Designing a nanobody against a Catonella glutaredoxin domain

A proline, set in a helix between two closely spaced cysteines, is the landmark of this site on the glutaredoxin domain-containing protein from Catonella. The site also takes in other helical residues and neighbouring loops, mixing hydrophobic and charged side chains.

Target sequence: MITIYGSAMCPDCQNCKYNFDKYGVEYKFLDVHTNLQYLKEFLYHRDTNPVFDRLKKVYDICYPACIDEDGTVFTDWETYLRNKGLEPVYLA

Starting nanobody: DVQLVESGGGLVQPGGSLRLSCAASGRTGSILGMGWFRQAPGKEREFVVAILWDGSTYDAVSLEGRFTISRDNAKNTVYLQINSLRPEDTAVYYCASSRRDNVYVFEEEDLLDYWGQGTLVTVSS

All structures and binding effects here are computed, not measured. Numbering is sequential along each chain, with no antibody scheme. Each round modifies the incumbent, the best design so far.

We begin in CDR1 with Arg27Asp, for which the prediction is improved binding. The arginine forms a salt bridge with target Glu87 and a hydrogen bond to the Pro88 backbone, but lies near the target's positive Arg82. The aspartate instead rests against target Tyr90. Relief of charge repulsion may outweigh the lost bonds. Asp27 is carried forward.

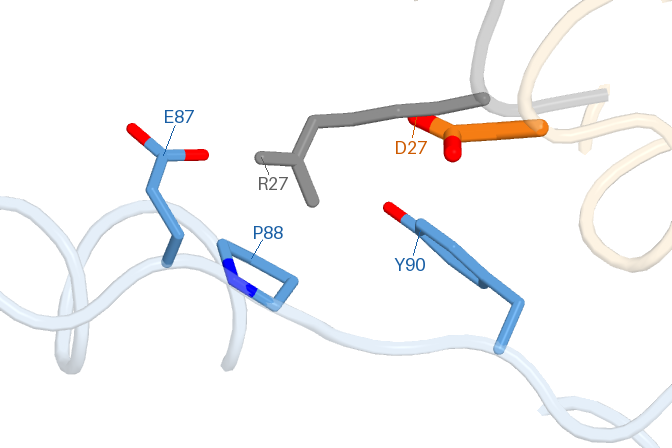
Arg27Asp beside target Glu87, Pro88 and Tyr90, with the old side chain gray, the new one orange and target residues blue. These views use one predicted model apiece and draw its polar contacts as dashes; the discussion ignores those that don't recur across predictions.

The CDR3 variant Arg99Tyr/Tyr104Leu has decreased predicted affinity. Leu104 touches target Val58 and Tyr59 as the tyrosine does, whereas Tyr99 gives up a salt bridge with target Glu78 and only grazes Leu55. The missing charge pair is the likelier cause, though it is not tested alone. The incumbent stays.

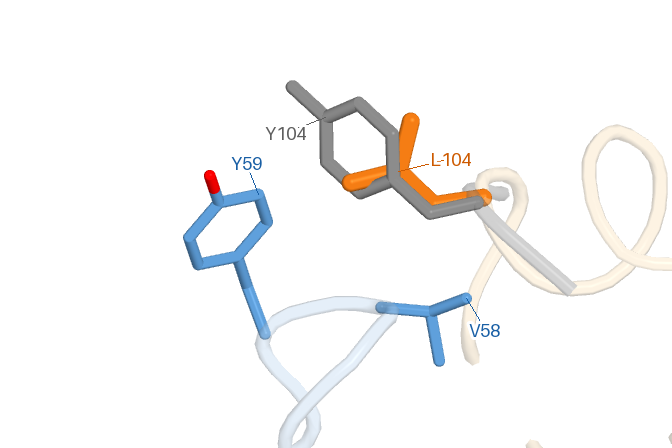
Tyr104Leu with target Val58 and Tyr59.

With Leu111Phe in CDR3, the nanobody is expected to bind more strongly. Leucine lies against target Arg54 and Val58, and the phenyl ring also reaches Leu55. A broader nonpolar face probably covers this helical patch better. Phe111 is kept.

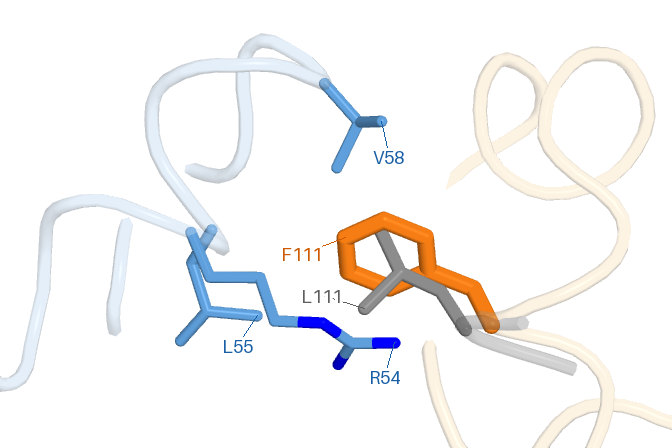
Leu111Phe with target Arg54, Leu55 and Val58.

Asn102Ser/Val105Ala, both in CDR3, is predicted to enhance affinity. Serine retains the hydrogen bond to the target's Val58 backbone but drops the one to Asp60. Alanine settles against Val58, which the valine hardly reaches. Elsewhere, binder Gly29 gains a backbone hydrogen bond to target Asn15 and binder Trp53 meets target Met9, while binder Tyr104 leaves target Val58. Smaller side chains may let the loop seat closer. The pair joins the incumbent, with the credit undivided.

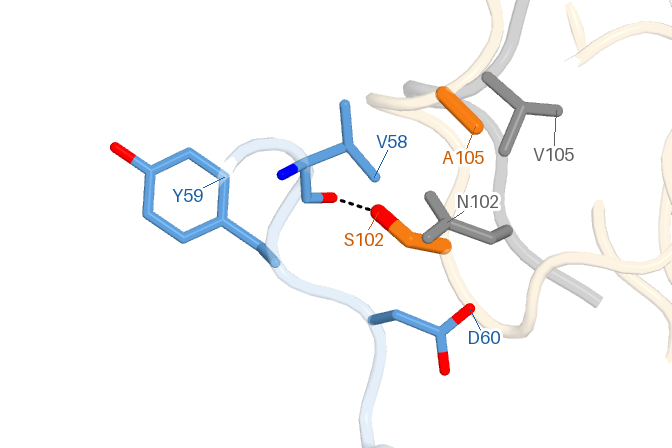
Asn102Ser/Val105Ala with target Val58, Tyr59 and Asp60.

For Arg99Asn/Ala105Tyr, the model indicates severely impaired binding. No reliable complex emerges, so the new contacts are unknown. Asparagine cannot reproduce the salt bridge to target Glu78, and tyrosine may be too bulky beside Val58. Either could be responsible, and both are discarded.

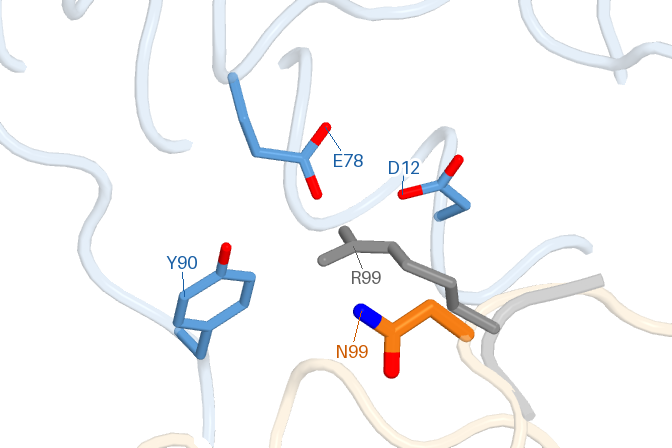
Arg99Asn with target Asp12, Glu78 and Tyr90.

The computed affinity of Tyr104Trp/Phe111Asp falls sharply, again without a trustworthy pose. In the incumbent, Tyr104 rests on target Tyr59, and Phe111 on Arg54 and Val58. Aspartate plausibly strips away that nonpolar cover, although the larger ring at 104 may also interfere. Neither is retained.

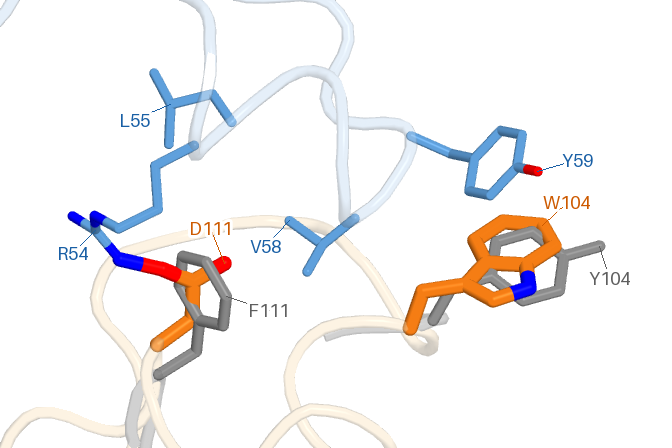
Tyr104Trp/Phe111Asp with target Arg54, Leu55, Val58 and Tyr59.

Given Arg99Trp/Asp101Glu in CDR3, the nanobody is expected to bind far less strongly. Trp99 abandons target Glu78 for Arg54 and Leu55. Asp101 has a backbone hydrogen bond to target Asp60 and leans on Ile61, whereas Glu101 pairs with target Arg82 in a shifted pose. The new contacts apparently cannot make up for the original arrangement, and the incumbent stands.

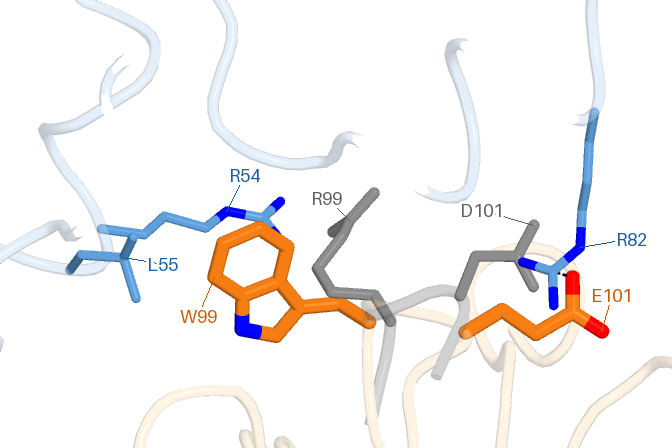
Arg99Trp/Asp101Glu with target Arg54, Leu55 and Arg82, the old binder laid onto the new pose.

Asp101Ser alone is predicted to reduce affinity greatly. Serine keeps the backbone hydrogen bond to target Asp60 and adds another bond to that residue, but loses Ile61, and the pose moves. This suggests that the aspartate helps position the loop, a role that extra hydrogen bonding does not replace. Asp101 stays.

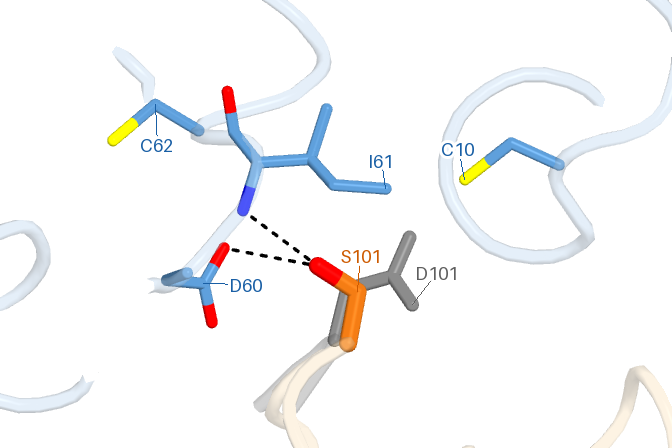
Asp101Ser with target Cys10, Asp60, Ile61 and Cys62.

The prediction for Arg100Phe/Asp110Gly, in CDR3, is much weaker binding, with no dependable pose. Arg100 lies against target Leu55 and forms a salt bridge with Asp60, while Asp110 only brushes target Arg54. Phenylalanine has no polar group to offer, and glycine may loosen the loop, but the effects cannot be separated. The pair is set aside.

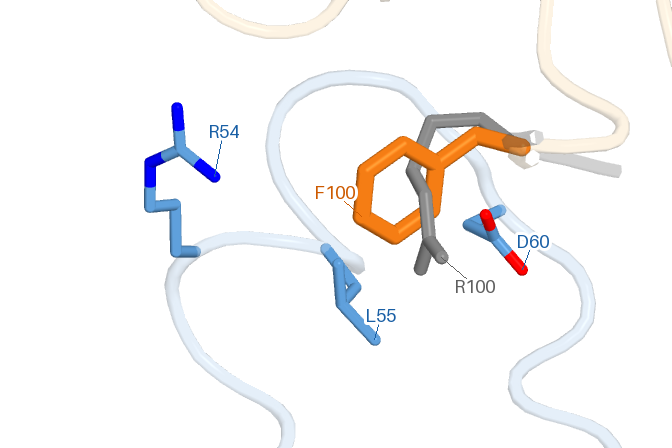
Arg100Phe with target Arg54, Leu55 and Asp60, the variant laid onto the earlier design's pose.

The Arg100Asn/Phe111Trp variant shows a large decrease in modelled affinity. Asn100 hydrogen-bonds to target Asp60 but loses the salt bridge and the contact with Leu55. Trp111 touches Leu55 as well as Arg54 and Val58, where the incumbent's phenylalanine now sits. Asparagine may be too short, or tryptophan too large. The incumbent is unchanged.

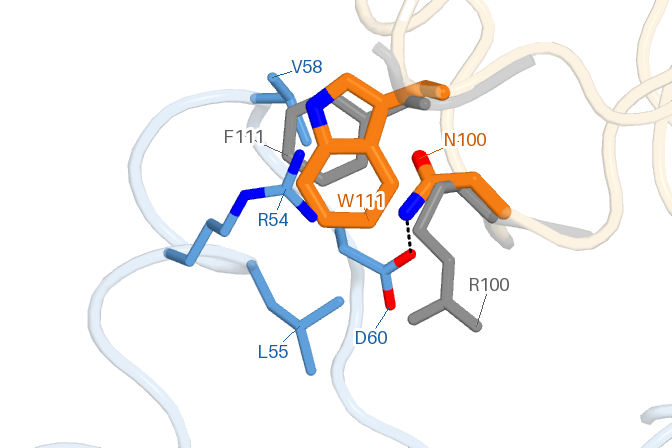
Arg100Asn/Phe111Trp with target Arg54, Leu55, Val58 and Asp60.

Carrying Tyr58Lys/Arg100Tyr, the nanobody is expected to bind more tightly. The binder's position 58, in CDR2, makes no lasting target contact with either side chain. Tyr100 gives up the salt bridge to target Asp60, stays against Leu55 and hydrogen-bonds to Arg54. A side chain that both reaches Leu55 and carries a polar tip seems to suit position 100, although a contribution from Lys58 cannot be excluded. Both go forward.

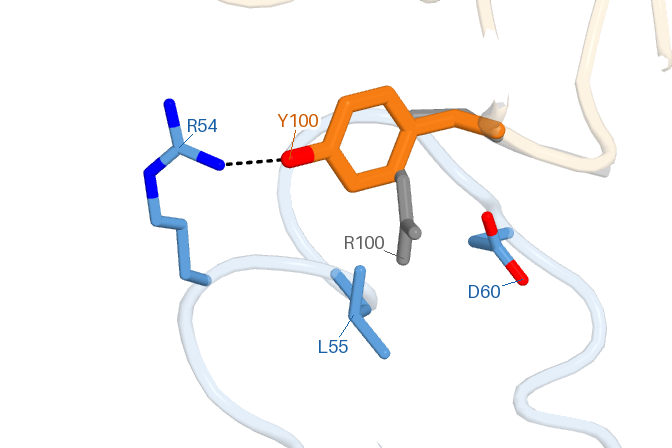
Arg100Tyr with target Arg54, Leu55 and Asp60.

Ala105Leu is predicted to lower affinity greatly. Leucine still touches target Val58, but binder Trp53 loses target Met9, and binder Tyr100 loses its hydrogen bond to target Arg54. The added bulk probably displaces the binder, consistent with the earlier valine and tyrosine variants. Alanine remains.

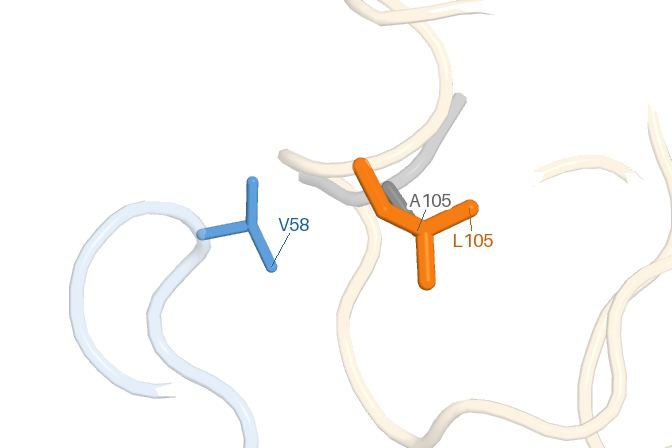
Ala105Leu with target Val58.

For Trp53Arg in CDR2, the model gives greatly impaired binding. Tryptophan spreads across target Met9, Cys10 and Pro11, the landmark proline. Arginine touches only Pro11, and binder Ala105 comes away from target Val58. A flexible, charged chain seems a poor substitute for a broad ring on this nonpolar surface, and it is dropped.

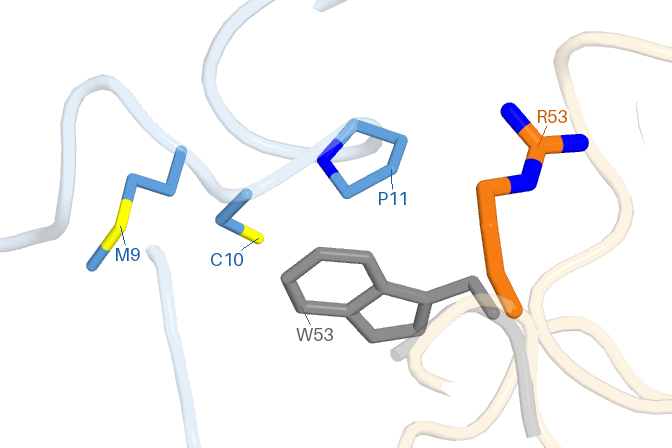
Trp53Arg with target Met9, Cys10 and Pro11.

The predicted affinity of Trp53Asp also drops steeply, and the model cannot place the binder with confidence. Aspartate is short and charged, so it presumably cannot cover the target's Met9 to Pro11 stretch either. Trp53 is retained.

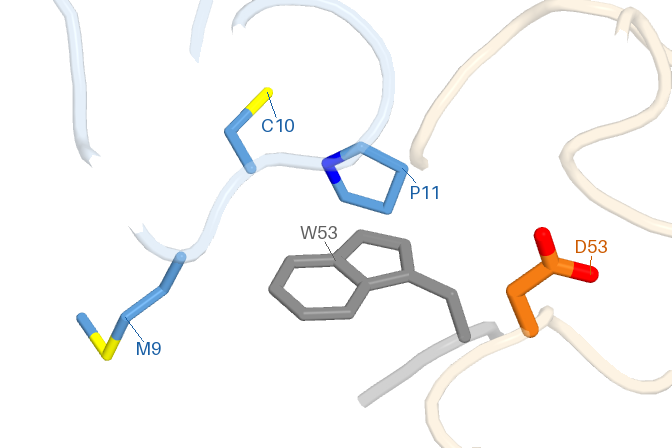
Trp53Asp with target Met9, Cys10 and Pro11.

With Asp101Tyr/Ser102Thr, binding is expected to be far weaker. Thr102 keeps the hydrogen bond to the target's Val58 backbone and adds contact with Val58 and Asp60. Tyr101 leaves target Asp60 and Ile61 for Pro11. Meanwhile binder Trp53 loses target Met9 and Cys10, and binder Gly29 loses target Asn15. The tyrosine may crowd the tryptophan's patch, though threonine's share is unknown. The incumbent holds.

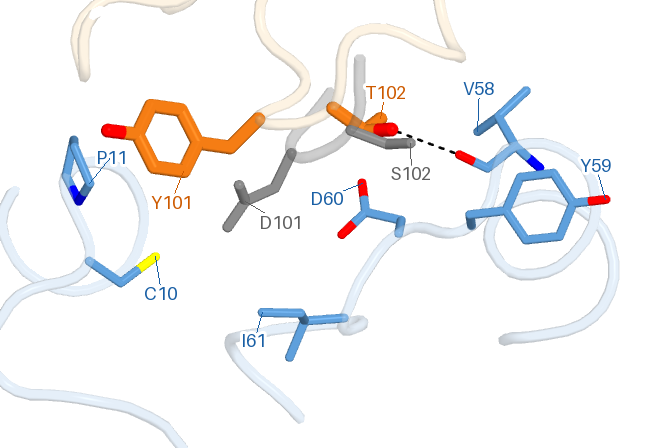
Asp101Tyr/Ser102Thr with target Cys10, Pro11, Val58, Tyr59, Asp60 and Ile61.

Gly29Asp in CDR1 is predicted to reduce affinity severely and yields no reliable pose. Glycine's backbone hydrogen-bonds to target Asn15, perhaps through a conformation or close approach that an aspartate cannot manage. Gly29 stays.

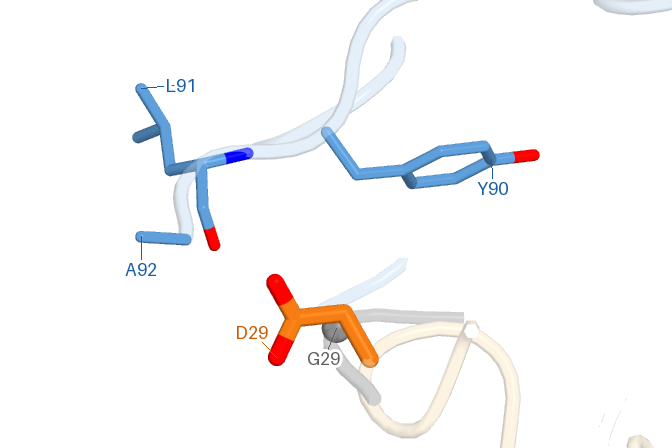
Gly29Asp with target Tyr90, Leu91 and Ala92.

The best design overall carries Arg27Asp/Tyr58Lys/Arg100Tyr/Asn102Ser/Val105Ala/Leu111Phe. It is predicted to bind far better than the starting nanobody, with a confidently modelled interface.

Final nanobody: DVQLVESGGGLVQPGGSLRLSCAASGDTGSILGMGWFRQAPGKEREFVVAILWDGSTKDAVSLEGRFTISRDNAKNTVYLQINSLRPEDTAVYYCASSRYDSVYAFEEEDFLDYWGQGTLVTVSS

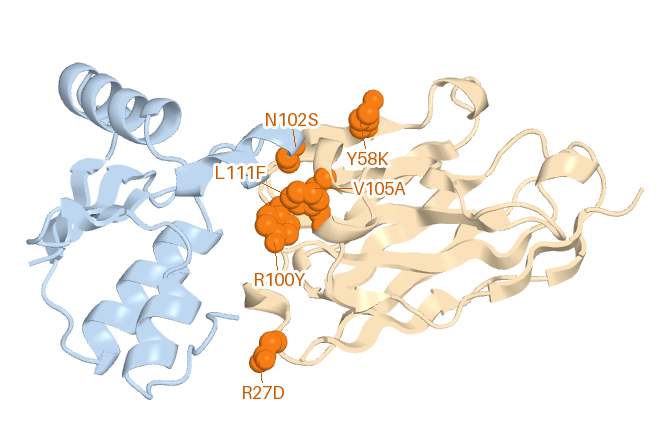
The final complex, with the target pale blue, the binder pale orange and side chains that differ from the start as orange spheres.

The predictions favor a binder that covers both nonpolar patches of the site: tryptophan at 53 over target Met9, Cys10 and Pro11, and phenylalanine at 111 with a small alanine at 105 around target Val58. They favor aspartate at 101 against target Asp60 and Ile61, aspartate over arginine at 27 beside target Tyr90, and glycine at 29 near target Asn15. On evidence from paired replacements only, they also favor arginine at 99 for target Glu78, tyrosine at 100 for Arg54 and Leu55, serine at 102 for the Val58 backbone, and keeping tyrosine at 104 on Tyr59. They argue against charge at 53, bulk at 105, and giving up Gly29 or Asp101, even for a side chain that offers another hydrogen bond.